# Reshaping a minibinder against the phosphohistidine phosphatase SixA

Target, SixA from a Gammaproteobacteria bacterium: MKLYVLRHGAAEPLALSDAARRLTPRGEAEVRAVALACAQRLAGLQRIVTSPYQRARQTAAELMRTLNFAGELLVEAALTPAGDAGQVATLIDALGGETLLVSHQPLVGELLCYLTDREDLASMDTANLAALDITACARGGARLLWLQRPPG

Starting binder: MTGEEFYELLEKIDKIQDEVFKIVEEKHGKSFEEIYKEYEESGEEDSEEAKDKFKYDYNKMYKKLLIKNGYGEEEAEKIINDGP

Folding the sequences together gives this model.
Amino acid sequence: MKLYVLRHGAAEPLALSDAARRLTPRGEAEVRAVALACAQRLAGLQRIVTSPYQRARQTAAELMRTLNFAGELLVEAALTPAGDAGQVATLIDALGGETLLVSHQPLVGELLCYLTDREDLASMDTANLAALDITACARGGARLLWLQRPPG
Amino acid sequence: MTGEEFYELLEKIDKIQDEVFKIVEEKHGKSFEEIYKEYEESGEEDSEEAKDKFKYDYNKMYKKLLIKNGYGEEEAEKIINDGP
Repeated sequence: MKLYVLRHGAAEPLALSDAARRLTPRGEAEVRAVALACAQRLAGLQRIVTSPYQRARQTAAELMRTLNFAGELLVEAALTPAGDAGQVATLIDALGGETLLVSHQPLVGELLCYLTDREDLASMDTANLAALDITACARGGARLLWLQRPPG
Repeated sequence: MTGEEFYELLEKIDKIQDEVFKIVEEKHGKSFEEIYKEYEESGEEDSEEAKDKFKYDYNKMYKKLLIKNGYGEEEAEKIINDGP
């Protein structure tokens, strides 16, 4: 089973309310570029699950428009920055099917490290998209297939 | 939720935030980008105070405009802190 993990695009500085921070024009362009680069590899995607934070919702919207995505869309508080990697793994297991998560650091790094049982995967820049092959939604139950950075 | 519902909520919140920025930037006589850049470059106490005052004014105005657009007070606080 494939899982995709996307960190939101570049956003406004942390000087404002964190939940309200929005993507910059550069962040929007980066997400669009990553979506285009991955379009064929994402052709089987069944579901997008996004954090309720504005920058994550904007990232999901940009991805959906670029891919012309018409599958299931969920908004989950479990994907906010303070989320727990083990609880997210439980959510993914319950949902089934090919899912893309739109979330934040530190959670995306913690989730990658948890699922792969690797400490070297904690660093994800904005608009990075990781693909995992999941055999079990538990610690060490996945391996990294690829990591896509914004082209250009 | 449906894609249509998702886009509609996203656009509504985005437009409210644009109005908040417009009002608060007019009040401060500077864009937020200018205030934040000055803070990053200098780190001086005055520039930090300007940044913090803008953040305070922004959140206060955001709450007011959310309520004006039909959100209850508790719901507006949740949107500001946790997202819609």

Every structure and effect described here comes from computational prediction, with nothing measured in a laboratory.

## The target loop around Leu16

The first mutant combines Gln17→Glu, Tyr36→Trp and Tyr58→Ile. Binder Gln17 hydrogen-bonds to the backbone of target Ala20 and rests on Arg22, while the tyrosines cover target Pro13, Ala15 and Leu16. The mutant is predicted to bind much more weakly, so the starting design remains the baseline. No reliable pose emerges to explain why, although glutamate cannot donate the hydrogen bond that glutamine can.

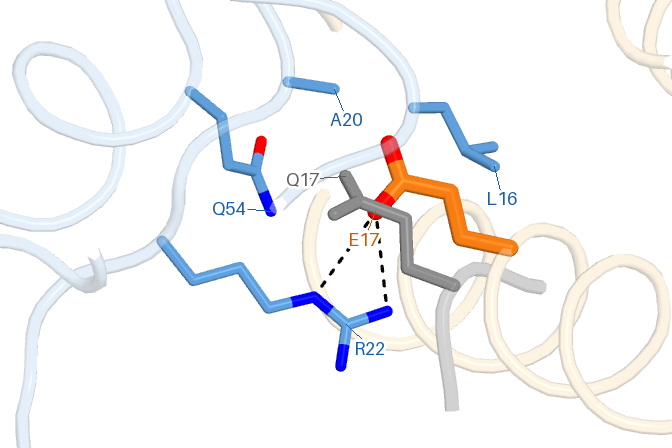
Gln17→Glu, with the old side chain gray, the new one orange, and target Leu16, Ala20, Arg22 and Gln54 blue. The close-ups each come from a single predicted structure, whose polar contacts are dashed; the text follows the consensus of the predictions, so the two can differ.

Phe21→Tyr alters a ring lying against target Leu16, and Lys60→Glu a residue with no lasting target contact. This mutant is expected to be a stronger binder and becomes the baseline. Tyr21 keeps the packing and adds a hydrogen bond to the Leu16 backbone, while binder Gln17 and Val20 close in on that leucine and Lys55 withdraws. The added hydroxyl plausibly helps, though its effect is not isolated.

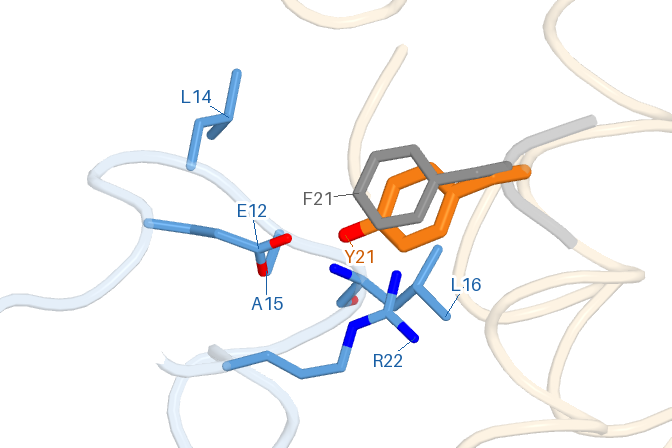
Phe21→Tyr beside target Leu14, Ala15, Leu16 and Arg22.

## Binder helix 1, from target Arg65 to Arg22

Tyr7→Arg replaces a ring resting on target Ala61, Met64 and Arg65, and Asn59→Met changes a residue grazing target Leu16 and Ser17. Much weaker binding is predicted. There is no dependable pose, but a positive charge beside Arg65 may be unwelcome.

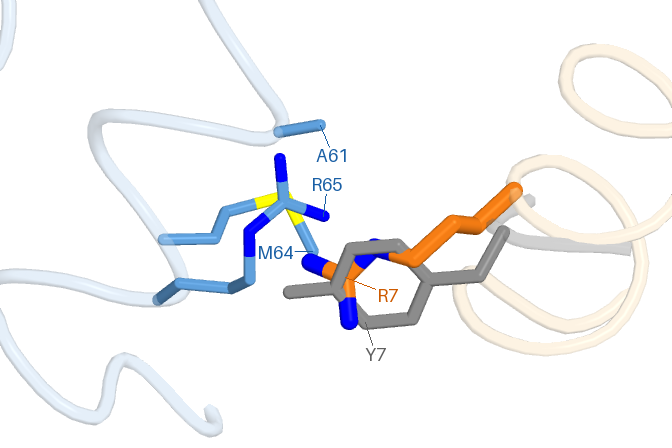
Tyr7→Arg laid onto the baseline pose, near target Ala61, Met64 and Arg65.

Tyr7→Lys changes the same ring, joined by Gln17→Glu and Tyr21→Phe, whose original side chains hydrogen-bond to the target's Leu16 loop. The result is expected to be a far weaker binder. In a shifted pose, Lys7 forms salt bridges with target Glu28 and Glu62 but sits near Arg65, and Glu17 pairs with target Arg22. New salt bridges apparently fail to repay the lost packing and backbone hydrogen bonds.

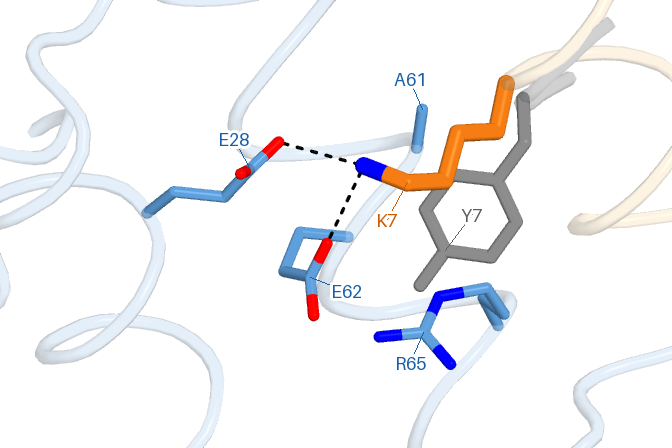
Tyr7→Lys among target Glu28, Glu62 and Arg65, with the old binder laid onto the new pose.

Asp14→His and Asp18→Glu alter both salt-bridge partners of target Arg22, while Tyr36→Lys replaces a ring on target Leu14. This combination is predicted to bind much more weakly. It cannot be placed with confidence, so disrupted charge pairing at Arg22 is only a guess.

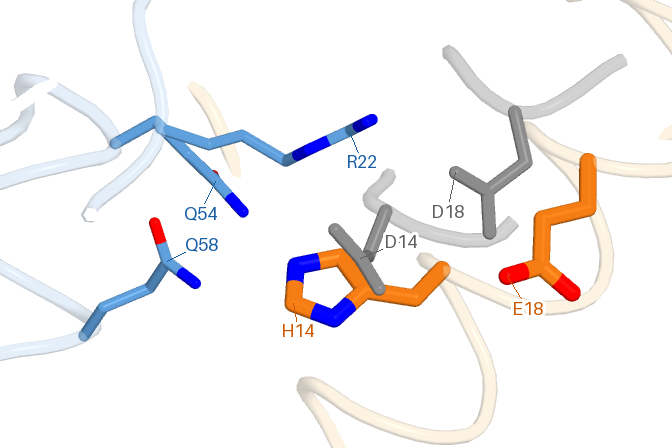
Asp14→His and Asp18→Glu near target Arg22, Gln54 and Gln58.

## The binder's C-terminal edge

Ile80→Tyr changes a residue whose backbone hydrogen-bonds to target Ser17, and Gly83→Val one that skims target Ala19 and Pro52. A far weaker binder is expected. Tyr80 has no stable contact, Val83 only brushes target Tyr53, and binder Tyr7 and Gln17 lose some packing. Extra bulk at this edge may unsettle the wider interface.

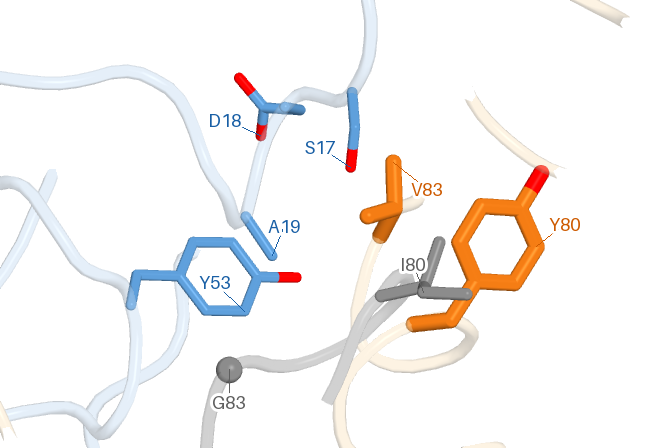
Ile80→Tyr and Gly83→Val near target Ser17, Ala19 and Tyr53, with the old binder overlaid on the new pose.

## Binder helix 1 and the surface around target Ala61

Phe6→Tyr and Leu10→Tyr come with Asp14→Glu and Asp18→Glu, which lengthen the partners of target Arg22. Phe6 nestles among target residues including Ala61, Met64 and Leu73, and Leu10 lies on target Arg57 and Gln58. Predicted binding weakens sharply. No trustworthy pose results, though larger side chains could crowd this face.

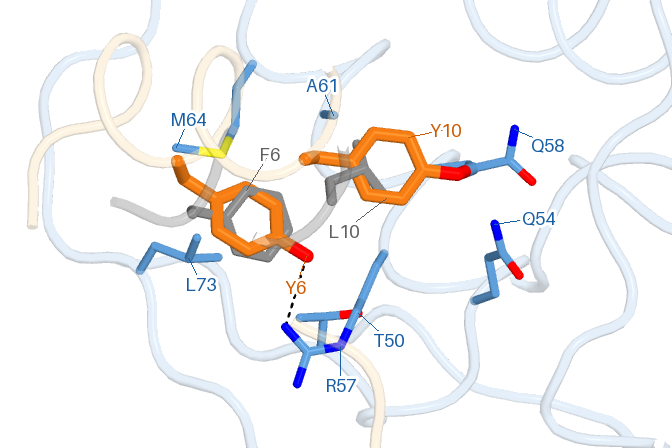
Phe6→Tyr and Leu10→Tyr against target Arg57, Gln58, Ala61, Met64 and Leu73.

Phe6→Leu shrinks that nestled ring, Asp14→Val removes one salt bridge to target Arg22, and Lys37→Asn lies off the interface. The mutant is predicted to bind more tightly, and all three substitutions enter the baseline. Leu6 touches only target Ala61, and Val14 packs against Arg22. Binder Met1 releases target Leu73, while binder Glu4 and Gln17 gain bonds to target Arg65 and Gln54, respectively. Smaller side chains may let the helix settle more favorably.

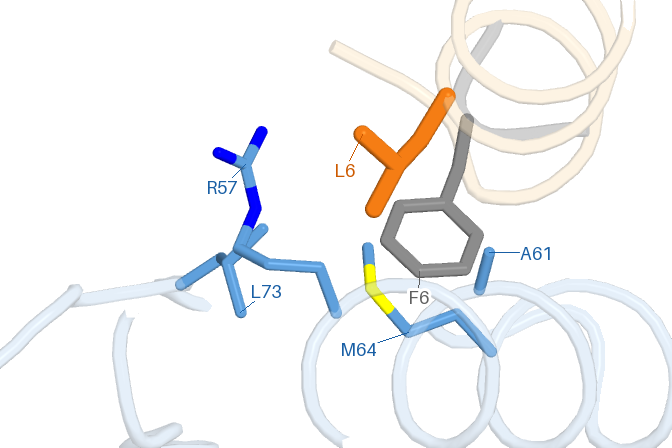
Phe6→Leu near target Ala61, Met64 and Leu73, with the old binder laid onto the new pose.

Next come Glu4→Arg, Glu11→Lys and Lys55→Arg. Glu4 pairs with target Arg65, Glu11 sits near the like-charged target Glu28, and Lys55 both packs against and hydrogen-bonds to target Leu16. The trio is expected to be a much weaker binder. Lys11 gains a salt bridge to Glu28, but Arg4 scarcely reaches Arg65 and Arg55 keeps only the hydrogen bond. Those losses may outweigh the improved charge pairing.

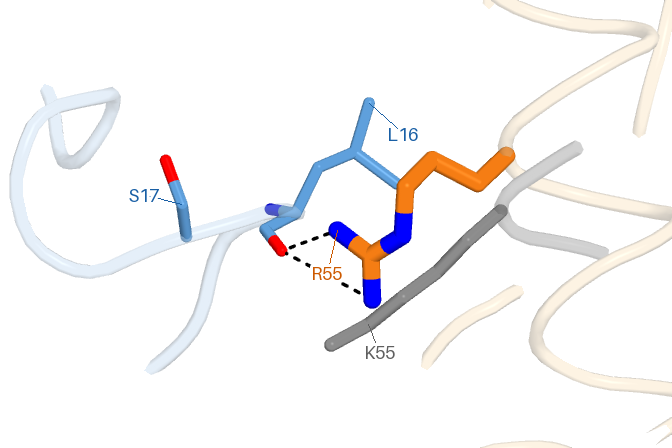
Lys55→Arg beside target Leu16 and Ser17.

Glu4→Asp and Tyr7→Arg change two neighbors of target Arg65, Leu6→Phe restores the ring over target Ala61, and Asp82→Phe alters a glancing contact with target Pro52. Weaker binding is predicted. Phe6 regains target Arg57 and Leu73, but Asp4 forms no salt bridge and Arg7 lies against Arg65, where repulsion is a plausible cost.

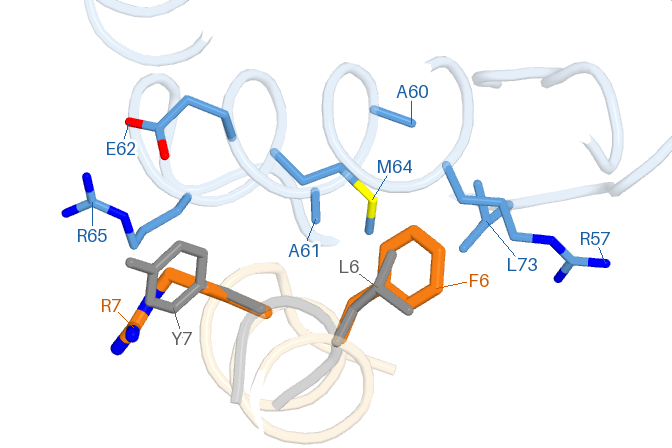
Leu6→Phe and Tyr7→Arg facing target Arg57, Ala61, Arg65 and Leu73.

Glu4→Lys reverses the charge paired with target Arg65, and Gly72→Ser changes a binder loop clear of the target. This pair is predicted to bind more weakly. The salt bridge disappears, as does the hydrogen bond from binder Lys55 to target Leu16. Either loss could matter, but neither substitution can be blamed alone.

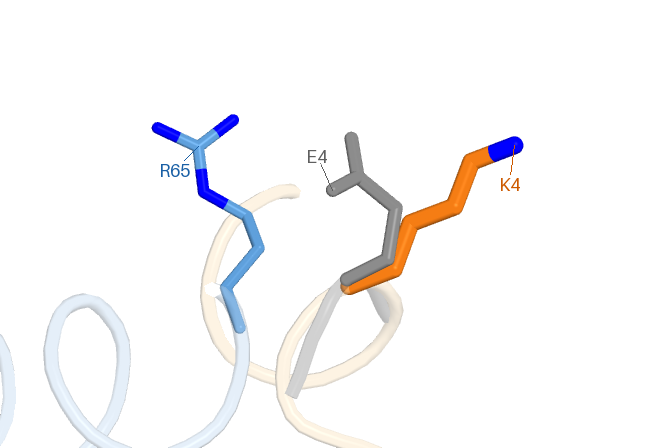
Glu4→Lys next to target Arg65.

Gly3→Arg, Leu6→Ala and Lys55→Arg follow. Gly3 lightly meets target Ala61, Met64 and Arg65, Leu6 rests on Ala61, and Lys55 holds target Leu16. The expectation is a much weaker binder. It adopts a different pose, with Arg3 and Ala6 both reaching target Glu110. Adding bulk at position 3 while trimming position 6 may spoil the original fit.

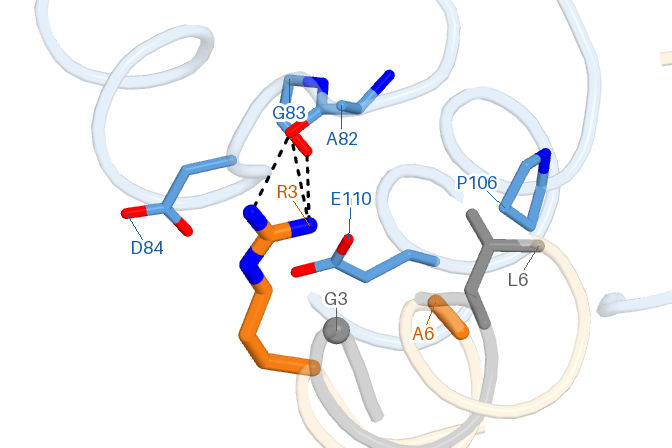
Gly3→Arg and Leu6→Ala near target Asp84, Pro106 and Glu110, with the old binder laid onto the new pose.

## Across the face, from target Leu14 to Arg65

Glu4→Lys, at the Arg65 salt bridge, now accompanies Leu9→Tyr, Lys15→Glu and Phe32→Tyr. Leu9 and Lys15 make no persistent contact, while Phe32 covers target Leu14 and Leu16. This mutant is predicted to bind more tightly and becomes the baseline. Tyr32 keeps the same partners, Tyr9 and Glu15 stay off the target, and Lys4 gives up the salt bridge. The contacts do not explain the gain, but that bridge is evidently dispensable.

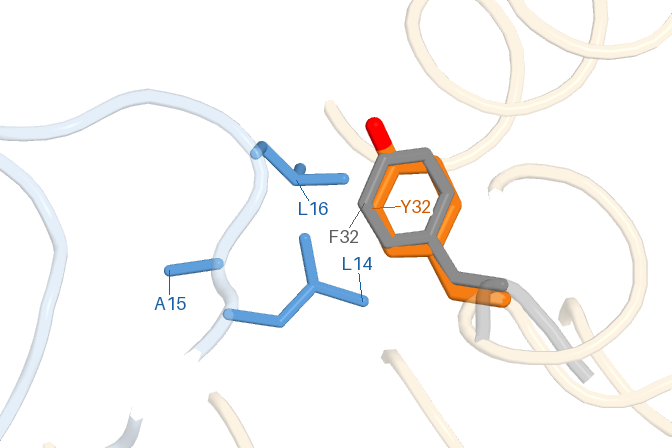
Phe32→Tyr over target Leu14, Ala15 and Leu16.

Gly3→Glu, Leu6→Ser, Leu10→Asn and Tyr32→Lys introduce polar or charged side chains. Gly3 skirts the target, the leucines cover target Ala61, Arg57 and Gln58, and Tyr32 covers target Leu14 and Leu16. Binding is predicted to be far weaker. No convincing pose is found, and loss of nonpolar packing is a reasonable suspicion.

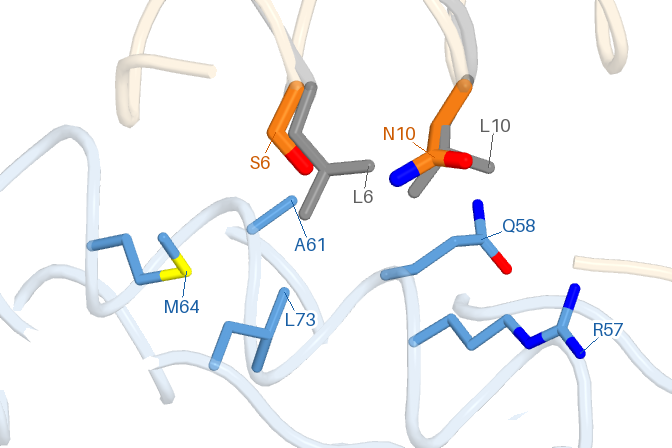
Leu6→Ser and Leu10→Asn laid onto the baseline pose, near target Arg57, Gln58 and Ala61.

Another mutant joins Gly3→Asn, at the rim, with Tyr7→Phe, Glu11→Asp and Asp18→Gln. In this baseline Tyr7 hydrogen-bonds to target Glu28, Glu11 lies near that same acid, and Asp18 pairs with target Arg22. A much weaker binder is expected. The pose shifts, with Asn3 bonding to the backbone of target Phe69 and Phe7 lying on target Ala61, Met64 and Arg65. Losing the polar links to Glu28 and Arg22 probably contributes.

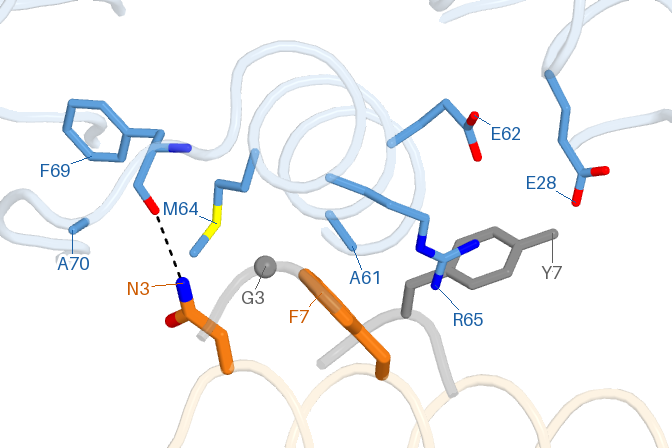
Tyr7→Phe and Gly3→Asn among target Glu28, Met64, Arg65 and Phe69.

Tyr9→Leu changes a noncontacting residue, Val14→Glu one resting on target Arg22, and Tyr21→Phe one that now only grazes the target's Leu16 loop. The mutant is predicted to bind much more weakly. Phe21 packs against Leu16, and Glu14 hydrogen-bonds to target Gln58 but approaches target Glu28, which loses its contact with binder Tyr7. Repulsion between the acids may be responsible.

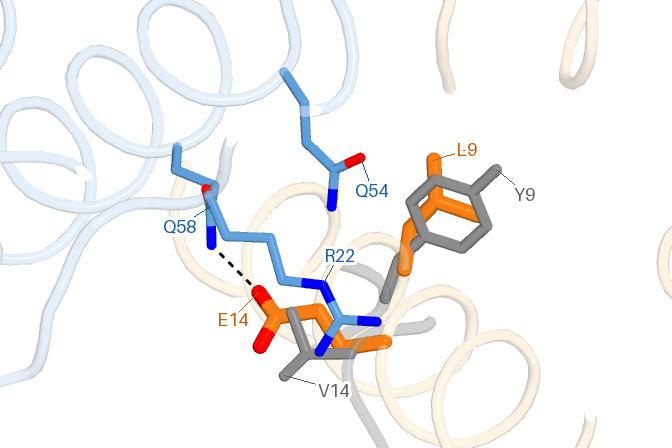
Val14→Glu and Tyr9→Leu, with target Arg22, Gln54 and Gln58.

Glu11→Ile removes the acid near target Glu28, and Tyr21→Met replaces the ring skimming target Ala15, Leu16 and Arg22. Predicted affinity falls steeply. No reliable pose remains, and the modest original contacts offer little explanation.

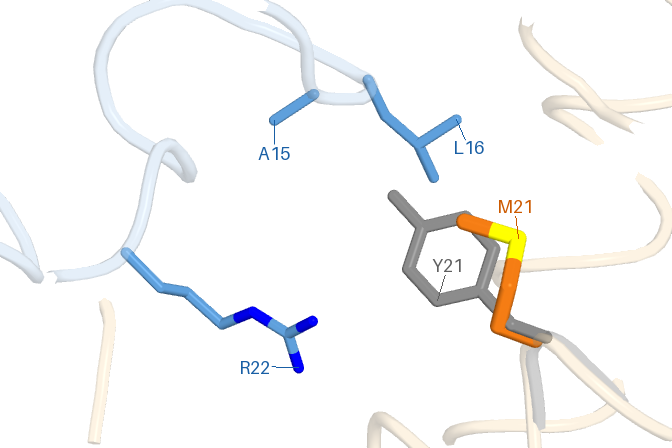
Tyr21→Met laid onto the baseline pose, beside target Ala15, Leu16 and Arg22.

Leu10→Ile, Tyr21→Val, Tyr58→Phe and Asp82→Pro arrive together. Leu10 lies on target Arg57 and Gln58, both tyrosines border target Leu16, and Asp82 has no regular partner. This is expected to be a weaker binder. Ile10 and Phe58 retain their packing, and Pro82 meets target Ala19, Pro52 and Tyr53. However, the pose shifts and binder Tyr7 leaves target Glu28, which may cancel those gains.

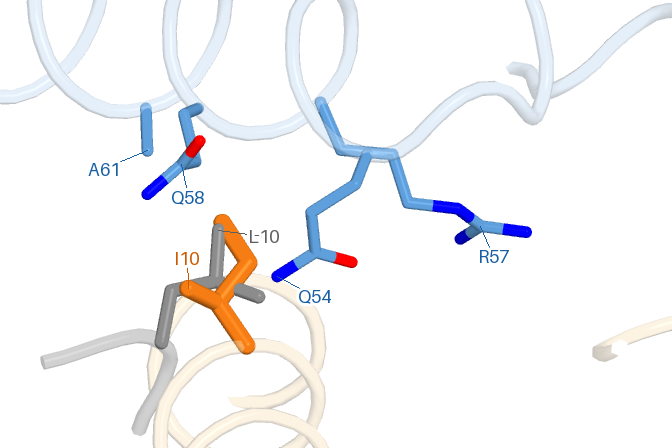
Leu10→Ile against target Gln54, Arg57, Gln58 and Ala61.

Leu6→Tyr enlarges the residue on target Ala61, while Tyr32→Arg, Phe54→Tyr and Lys55→Arg change side chains surrounding target Leu16. Much weaker binding is predicted. Tyr6 extends to target Met64 and Leu73, and Tyr54 and Arg55 preserve their contacts. Arg32 trades its leucine packing for a salt bridge to target Glu12, close to the positive target Arg22, which may be a poor exchange.

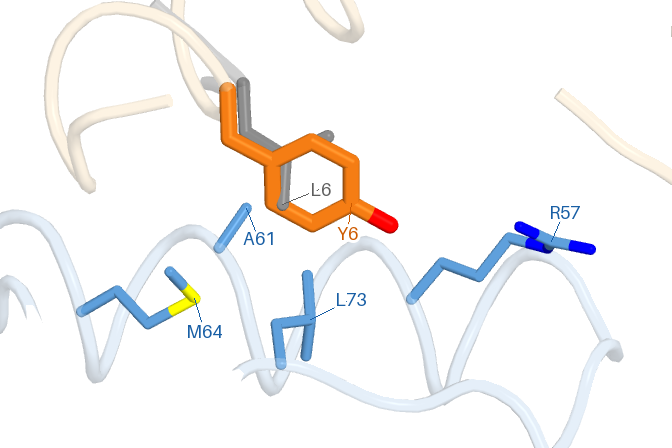
Leu6→Tyr near target Arg57, Ala61, Met64 and Leu73.

## The whole interface

The best design carries Glu4→Lys, Phe6→Leu, Leu9→Tyr, Asp14→Val, Lys15→Glu, Phe21→Tyr, Phe32→Tyr, Lys37→Asn and Lys60→Glu. It has a confidently modelled interface and is predicted to bind far more tightly than the starting binder.

Final binder: MTGKELYEYLEKIVEIQDEVYKIVEEKHGKSYEEIYNEYEESGEEDSEEAKDKFKYDYNEMYKKLLIKNGYGEEEAEKIINDGP

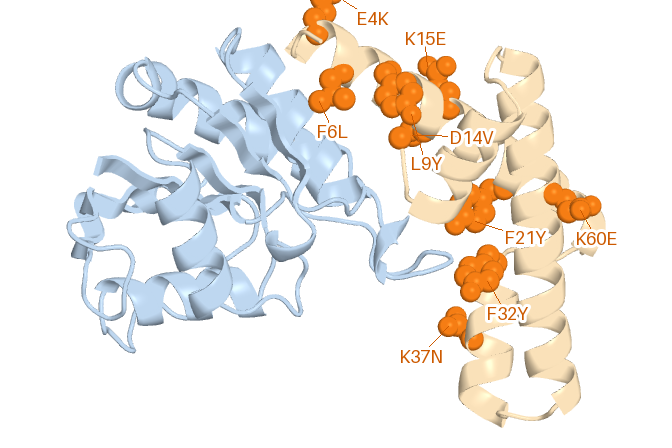
The final complex, with the target pale blue, the binder pale orange and substituted side chains as orange spheres.

Along binder helix 1, the predictions favor moderately sized nonpolar side chains: Leu6 on target Ala61, Leu10 on target Arg57 and Gln58, and Val14 on target Arg22. Polar links flank them, with Tyr7 bonding to target Glu28, Gln17 to target Arg22 and Gln54, and the acidic Asp18 to Arg22.

Around target Leu14 and Leu16, they favor aromatic rings at binder positions 32, 36, 54 and 58, with Lys55 reaching the Leu16 backbone and Tyr21 retained nearby.

They disfavor a positive charge at binder position 7 or 32, glutamate at 14 or 17, small or polar replacements for the two leucines, and added bulk at 80 and 83. Because substitutions come in groups, these preferences are inferences, but a new salt bridge repeatedly fails to rescue a mutant that gives up existing packing.